# Editing a helical minibinder against a pentatricopeptide repeat protein

The target is a pentatricopeptide repeat-containing protein from Rubus argutus, or possibly one domain of it. Its binding site is mostly helical, a hydrophobic surface bordered by polar and charged side chains.

Target sequence: MKDLDCKANTVTYNVLMQMFAESKSTDMVLKLKKEMDENEVEPNGNTYKVLISMYCAMGHWNNAYKFCREMIEEKCLKPSMPVYEMVLKQLRKAGQLRKHEELVETMVDRGFATRPLAV

Starting binder, 66 residues: MSKRERELKKVVKIIERLISKKRKRNKKEDKVIKAKVYKALIKLSIEQLRSIKRVLIRIERKLKKK

This is the structural model for those sequences.
């Protein structure tokens, strides 16, 4: 009876995902994200921070960009400034200037950020 | 030993098993992994540890089913 009321929540999954990400167990992080989705546990900003930070640390800019856009467009979540800056940094390092501009435009249009100063 | 400490040890063991299954490893890497897992879990309540354990067992079962 009460066992059904103690189902895993977003915090449970975020803790696990963070641990496996720090252990460089990328496959487990993705399995946990899939498990989370299959059990209808809603991802939050920390969920995406784990995913994006992991891919940024691996230099995998495309996956980091993909999850950042999923966060904004599918989940309607505002990336924190550190997460946003991390993705922008990866895009710059990879020479992805068009995607860099697209992400800035999206963030500005959504009212989530202001354009960096050109001074 | 407290109930919380018993649950913590169980959770740590399952996590180590799941990490080992996926990667070739050595004793030095095992020590680092164990320290990181313990550090992440040390402040969690018994209820949080039980929730984590349920998720891990469910994933482990799915890996066996293929």
């Amino acid at each position: 009876m009460k066992d059904l009321d103690c189902k895993a929540n977003t915090v449970t999954y975020n803790v696990l995902m963070q641990m496996f990400a720090e252990s460089k167990s990328t496959d487990m992080v993705l399995k946990l994200k899939k498990e989370m989705d299959e059990n209808e546990v809603e991802p939050n900003g920390n969920t995406y921070k784990v995913l994006i930070s992991m891919y940024c640390a691996m230099g995998h800019w495309n996956n980091a960009y993909k999850f950042c856009r999923e966060m904004i467009e599918e989940k309607c979540l505002k990336p924190s400034m550190p997460v946003y800056e991390m993705v922008l940094k990866q895009l710059r390092k990879a020479g992805q200037l068009r995607k860099h501009e697209e992400l800035v435009e999206t963030m500005v249009d959504r009212g989530f950020a202001t354009r960096p100063l050109a001074v | 030993m407290s109930k919380r400490e018993r649950e913590l040890k169980k959770v740590v063991k399952i996590i180590e098993r799941l990490i080992s299954k996926k990667r070739k490893r050595n004793k030095k890497e095992d020590k680092v992994i164990k320290a990181k897992v313990y550090k992440a879990l040390i402040k969690l309540s018994i209820e949080q540890l039980r929730s984590i354990k349920r998720v891990l067992i469910r994933i482990e079962r799915k890996l066996k089913k293929k």

Every structure and every effect on binding described here is a computational prediction, not a measurement.

At the start, binder helix 1 sets Ile15, Leu18 and Ile19 around target Phe20, while helix 2 rests against target Met19. Helix 3 runs across target Thr12, Leu16, Met28 and Leu32, and forms salt bridges with nearby acidic residues. Each mutant is made from the incumbent, the best design so far, and compared with it. Edited positions always belong to the binder.

## Arg58→Ile/Lys62→Tyr

Arg58→Ile/Lys62→Tyr is a large predicted loss for binding. Both original helix 3 residues form salt bridges with target Glu35, and Lys62 also pairs with target Glu38. The mutant cannot be placed on the target with confidence, so its contacts are unknown. Removing both positive charges beside an acidic patch is a plausible cause, but neither edit can be blamed individually.

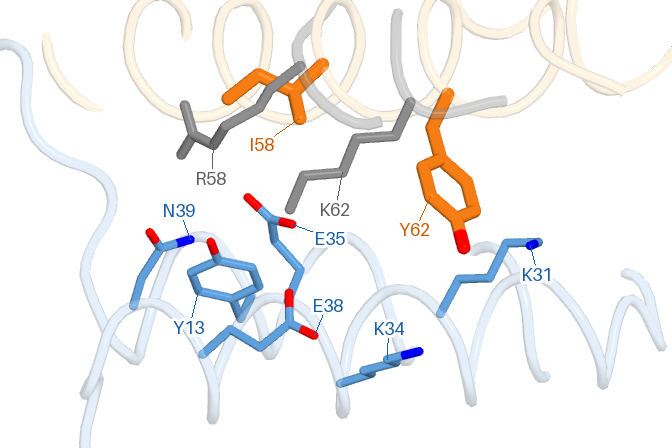
Arg58→Ile/Lys62→Tyr near target Glu35 and Glu38, with old side chains in gray, new ones in orange and target residues in blue. These views use one predicted model apiece and draw its polar contacts as dashes; some don't hold up in repeat predictions, and the text doesn't count them.

## Lys24→Pro/Ser51→Ala

Against the target, the Lys24→Pro/Ser51→Ala mutant is predicted to perform better than the incumbent. Loop position 24 makes no lasting contact before or after. On helix 3, Ser51 grazes target Cys6, Ala8 and Thr12, and alanine adds only a faint touch on target Lys7. These contacts do not explain the gain. Proline may stiffen the loop, or alanine may stabilize the helix. Both edits are carried forward.

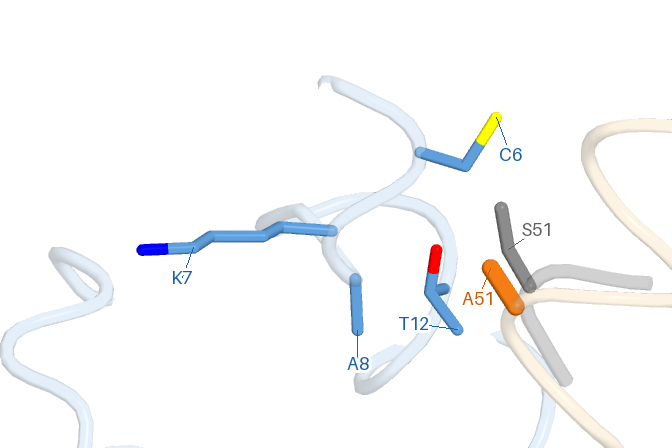
Ser51→Ala beside target Cys6, Lys7, Ala8 and Thr12.

## Leu63→Phe

With Leu63→Phe present, the binder's hold on the target is expected to stay about the same. Near the end of helix 3, either side chain lies against target Lys31. The larger ring finds no additional partner, and leucine stays.

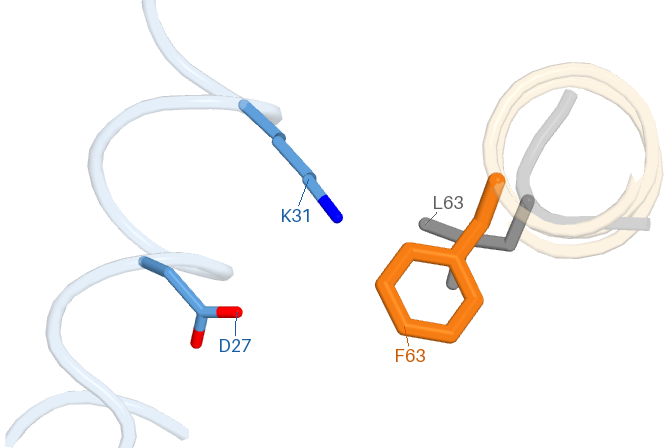
Leu63→Phe near target Asp27 and Lys31.

## Ile15→Tyr

For Ile15→Tyr, the direction of predicted binding is upward. On helix 1, tyrosine preserves isoleucine's packing against target Met19 and Phe20 and adds hydrogen bonds to the target's Met19 backbone and Ser23. The gain could come from those bonds or from the ring, since aromatic faces suit methionine and phenylalanine neighbors.

Elsewhere, binder Lys36 gains a salt bridge with target Glu22, binder Ile52 reaches target Val15, and binder Lys22 no longer sits near the like charge of target Lys31. Binder Leu18 and Ala40 lose contact with target Met28 and Met19, respectively. Tyr15 joins the incumbent.

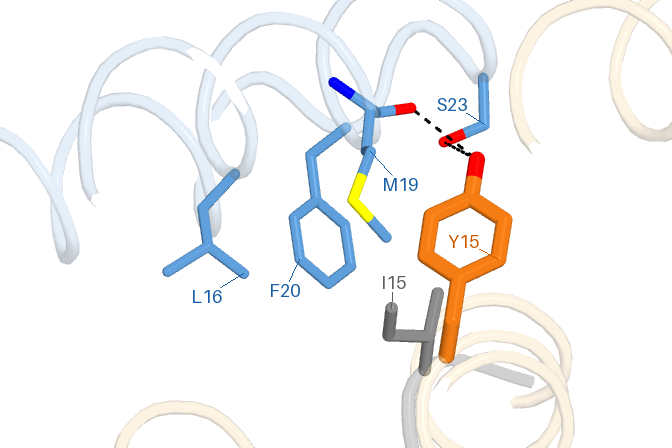
Ile15→Tyr among target Leu16, Met19, Phe20 and Ser23.

## Tyr15→Gln/Ile33→His

In the Tyr15→Gln/Ile33→His mutant, modelled recognition of the target is poorer. Glutamine still meets target Met19 and Phe20 but lacks tyrosine's hydrogen bonds, and binder Lys36 loses its bridge to target Glu22. On helix 2, histidine rests on target Ser23 as isoleucine does. The contacts point toward position 15, though the edits are not separated, and neither is kept.

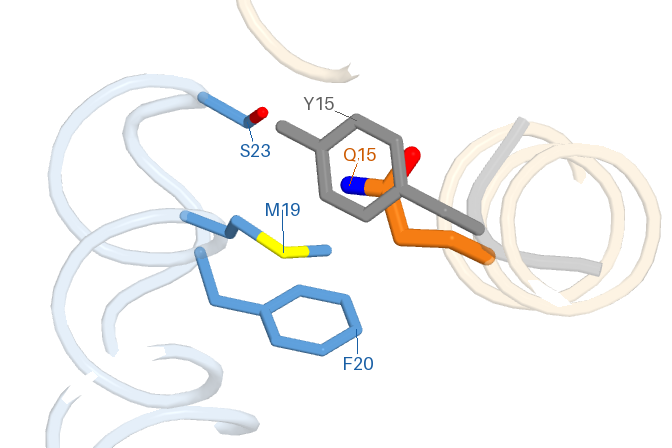
Tyr15→Gln beside target Met19, Phe20 and Ser23.

## Lys22→Glu

After Lys22→Glu, the binder is predicted to hold the target about as tightly as the incumbent does. This loop residue trades a salt bridge with target Asp27 for a hydrogen bond with target Ser25. Tolerance of a charge reversal suggests that the bridge is minor or replaceable. Lysine stays.

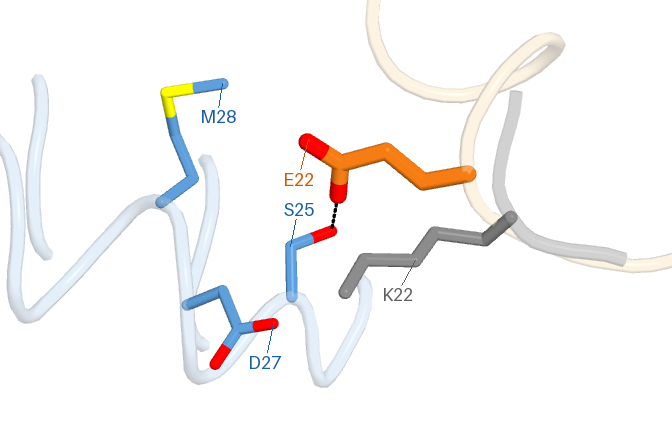
Lys22→Glu near target Ser25, Asp27 and Met28.

## Tyr15→Asn/Ile33→Met

Tyr15→Asn/Ile33→Met is a large loss for computed binding. Asparagine only brushes target Met19 and Phe20, tyrosine's hydrogen bonds disappear, and binder Lys36 again parts from target Glu22. Methionine maintains position 33's contact with target Ser23. Asparagine is shorter than glutamine, so poorer filling at position 15 may explain the steeper fall, although Met33 could contribute. Both edits are dropped.

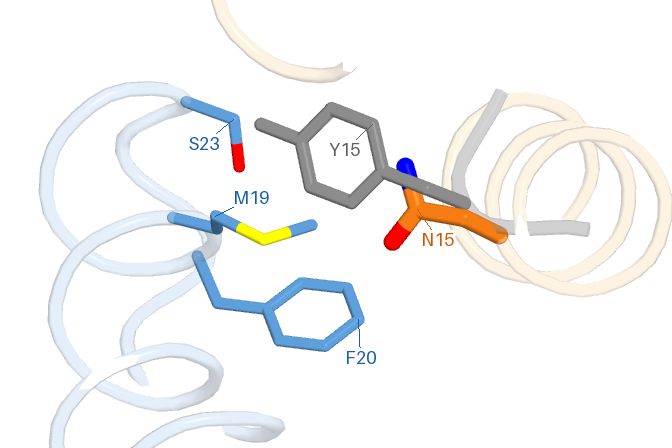
Tyr15→Asn beside target Met19, Phe20 and Ser23.

## Val32→Lys

The Val32→Lys mutant is predicted to perform on par with the incumbent. Neither side chain at this helix 2 position makes a persistent contact with the target, so the added charge apparently has little to act on. Valine remains.

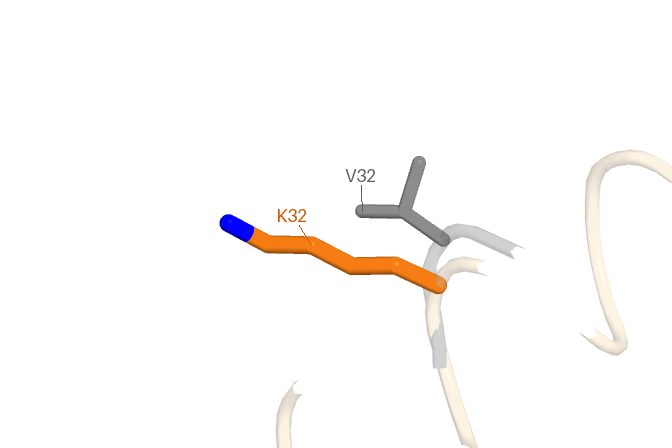
Val32→Lys, with no target residue close enough to be drawn.

## Tyr15→Phe/Gln48→Asp

With Tyr15→Phe/Gln48→Asp in place, the binder's grip is expected to hold. Phenylalanine keeps the packing against target Met19 and Phe20 without tyrosine's hydrogen bonds. On helix 3, Gln48 skims target Val11, and aspartate skims target Asn9 as well. This suggests that the ring at position 15 matters more than the hydroxyl, though a new salt bridge between binder Glu29 and target Lys24 could offer some compensation. The incumbent stands.

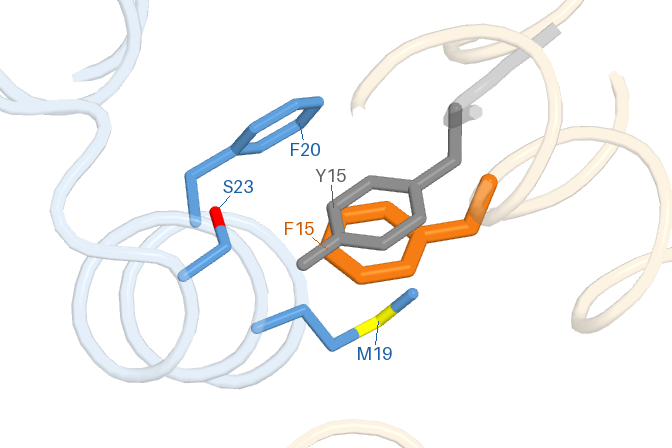
Tyr15→Phe beside target Met19, Phe20 and Ser23.

## Arg25→Leu

Arg25→Leu moves predicted binding neither up nor down. This loop position has no stable partner on the target with either residue, which probably explains why exchanging a charge for a hydrophobic group matters little. Arginine stays.

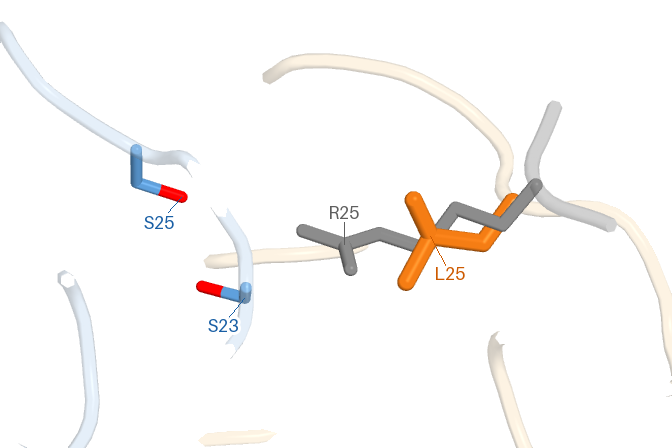
Arg25→Leu near target Ser23 and Ser25.

## Glu47→Tyr

In the Glu47→Tyr mutant, modelled recognition of the target is essentially unchanged. Glutamate on helix 3 hardly reaches target Asp5, whereas tyrosine lies against target Asp5 and Cys6. Extra packing at this edge of the site seems to be worth little, and the edit is not kept.

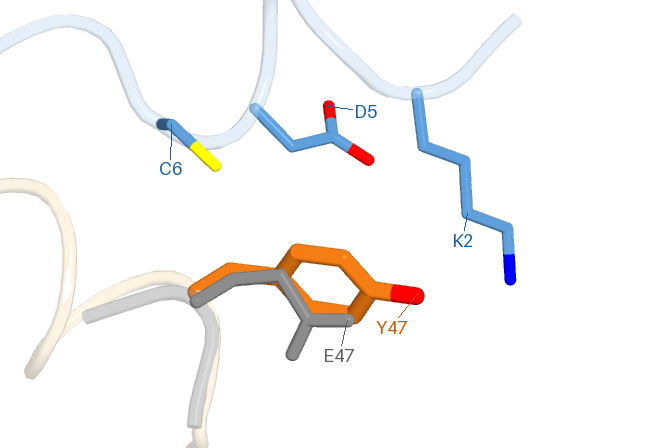
Glu47→Tyr near target Lys2, Asp5 and Cys6.

## Lys36→Arg/Glu47→Lys

After Lys36→Arg/Glu47→Lys, the predicted hold is about as tight as the incumbent's. Arginine preserves lysine's salt bridge with target Glu22. Lys47 makes fuller contact with target Asp5 than glutamate does, but forms no salt bridge despite the complementary charge. Neither edit is carried forward.

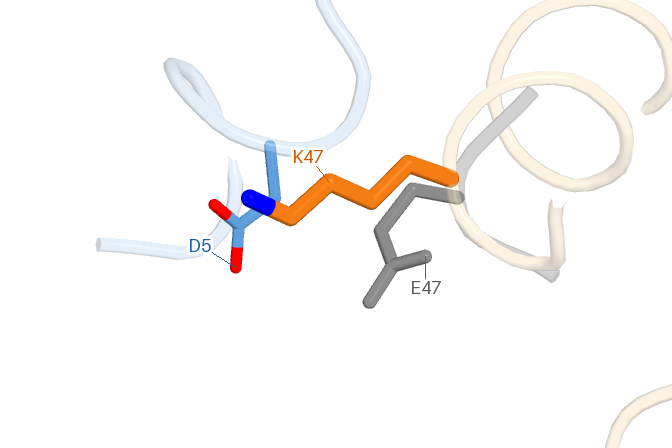
Glu47→Lys beside target Asp5.

## Tyr15→Ile/Arg25→Leu

Tyr15→Ile/Arg25→Leu is a predicted loss for binding. Isoleucine still contacts target Met19 and Phe20, but the hydrogen bonds go, along with binder contacts to target Val15, Glu22 and Ser23 from positions 52, 36 and 33. Leu25 stays clear of the target and is neutral alone, so the reversion at position 15 is the likely cause. Hydrophobicity alone appears insufficient there, and the incumbent stands.

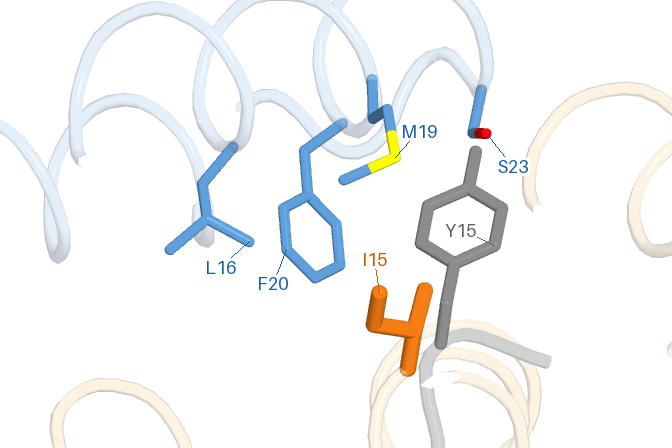
Tyr15→Ile among target Leu16, Met19, Phe20 and Ser23.

## Arg58→His/Leu63→Asp

Against the target, the Arg58→His/Leu63→Asp mutant is computed to perform on par with the incumbent. Histidine replaces the salt bridge to target Glu35 with a hydrogen bond. Aspartate turns leucine's light touch on target Met28 and Lys31 into a salt bridge with that lysine. The changes may offset each other, or each may be small. Neither is kept.

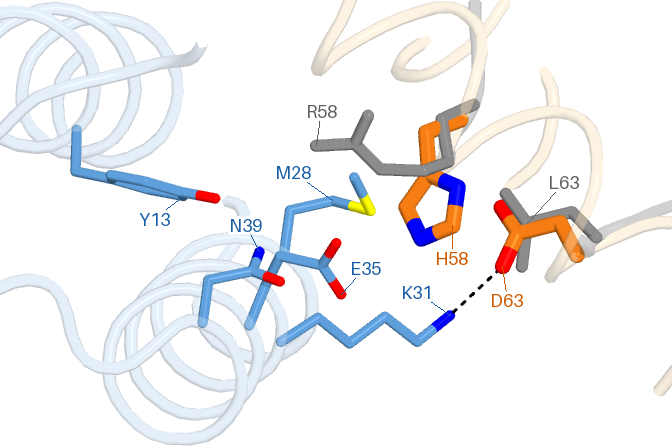
Arg58→His/Leu63→Asp near target Met28, Lys31 and Glu35.

## Tyr15→His/Ile59→Phe

With Tyr15→His/Ile59→Phe present, the binder's hold is predicted to tighten. Histidine retains the packing against target Met19 and Phe20 and the hydrogen bond to the Met19 backbone, losing the one to target Ser23. On helix 3, Ile59 covers target Met28 and Leu32, while phenylalanine also spans target Lys31 and Glu35, whose side chains have nonpolar stems. That broader coverage is a plausible source of the gain, but no mutant isolates it. Both edits enter the incumbent.

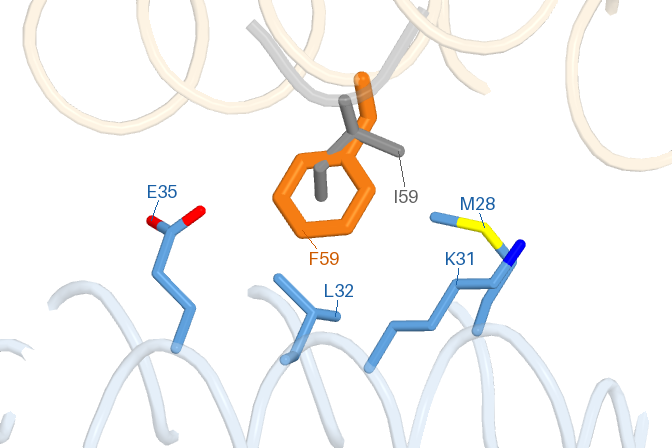
Ile59→Phe among target Met28, Lys31, Leu32 and Glu35.

## His15→Phe/Ala40→Gln

For His15→Phe/Ala40→Gln, computed binding stays level. Phenylalanine gives up the backbone hydrogen bond but remains against target Met19 and Phe20, again suggesting that the ring is what counts. On helix 2, Gln40 reaches target Gln18 where alanine has no regular partner, while binder Leu41 loses target Met19. The incumbent is unchanged.

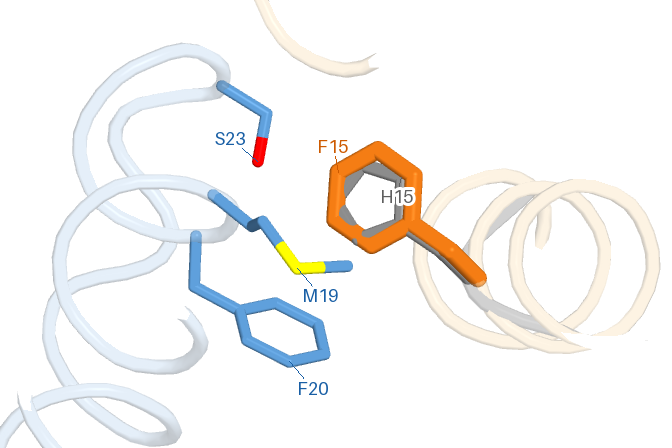
His15→Phe beside target Met19, Phe20 and Ser23.

## Ile19→Val/Val32→Arg

In the Ile19→Val/Val32→Arg mutant, predicted recognition of the target is intact. The smaller valine still reaches target Phe20 and Ser23, and position 32 remains unengaged. Binder Lys36 loses its salt bridge with target Glu22, which suggests that this bridge alone does not explain the earlier results at position 15. Neither edit is adopted.

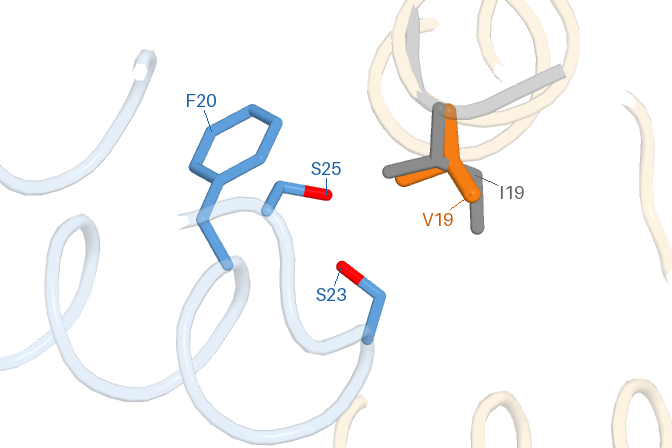
Ile19→Val near target Phe20, Ser23 and Ser25.

## Val32→Arg/Lys36→Asn

After Val32→Arg/Lys36→Asn, the binder is expected to hold on about as tightly as the incumbent does. Position 36 stays against target Glu22, exchanging its salt bridge for a hydrogen bond. Unlike valine, Arg32 engages that glutamate here, through a salt bridge and a hydrogen bond to its backbone. The charge pairing seems simply to change hands, and the incumbent stays.

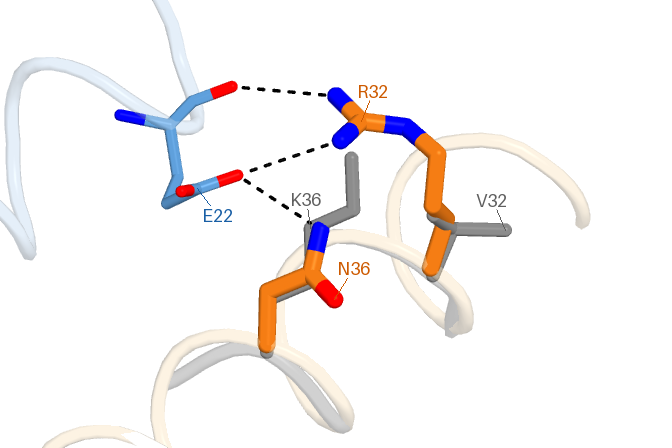
Val32→Arg/Lys36→Asn beside target Glu22.

## The resulting design and the target's preferences

The best design carries Ile15→His/Lys24→Pro/Ser51→Ala/Ile59→Phe, and its predicted binding is far better than that of the starting binder.

Final sequence: MSKRERELKKVVKIHERLISKKRPRNKKEDKVIKAKVYKALIKLSIEQLRAIKRVLIRFERKLKKK

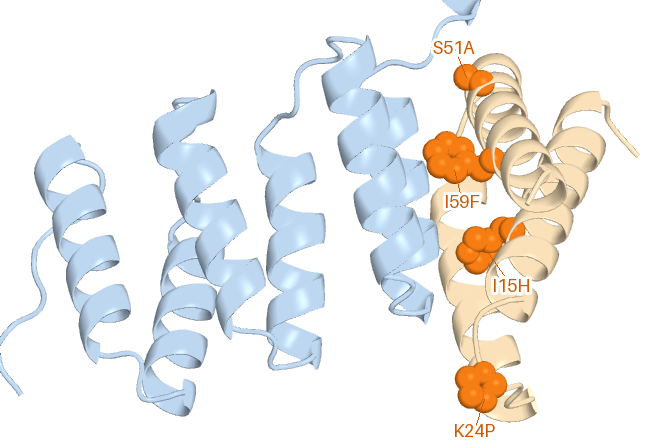
The whole final complex, with the target in pale blue, the binder in pale orange and side chains that differ from the start as orange spheres.

The predictions favor an aromatic ring at binder position 15, set against target Met19 and Phe20. Tyrosine, histidine and phenylalanine all appear to serve, while designs with isoleucine, glutamine or especially asparagine fare worse, the last two alongside edits at position 33. Hydrophobic binder residues Leu18, Ile19, Val37, Leu41, Leu44, Ile52, Val55 and Leu56 complete the cover over target Val15, Leu16, Met19 and Phe20, though most are never varied. Binder Phe59 extends it across target Met28 and Leu32 and, like Pro24 and Ala51, is favored as part of a pair of edits.

At the rim, binder Arg54 hydrogen-bonds to the backbone of target Cys6, and the predictions accept either a positive or a hydrogen-bonding side chain at binder positions 36 and 58, facing target Glu22 and Glu35. Extra peripheral contacts bring no evident predicted benefit. The changes to avoid are losing the ring at position 15 and replacing the charges at 58 and 62 together with largely hydrophobic side chains.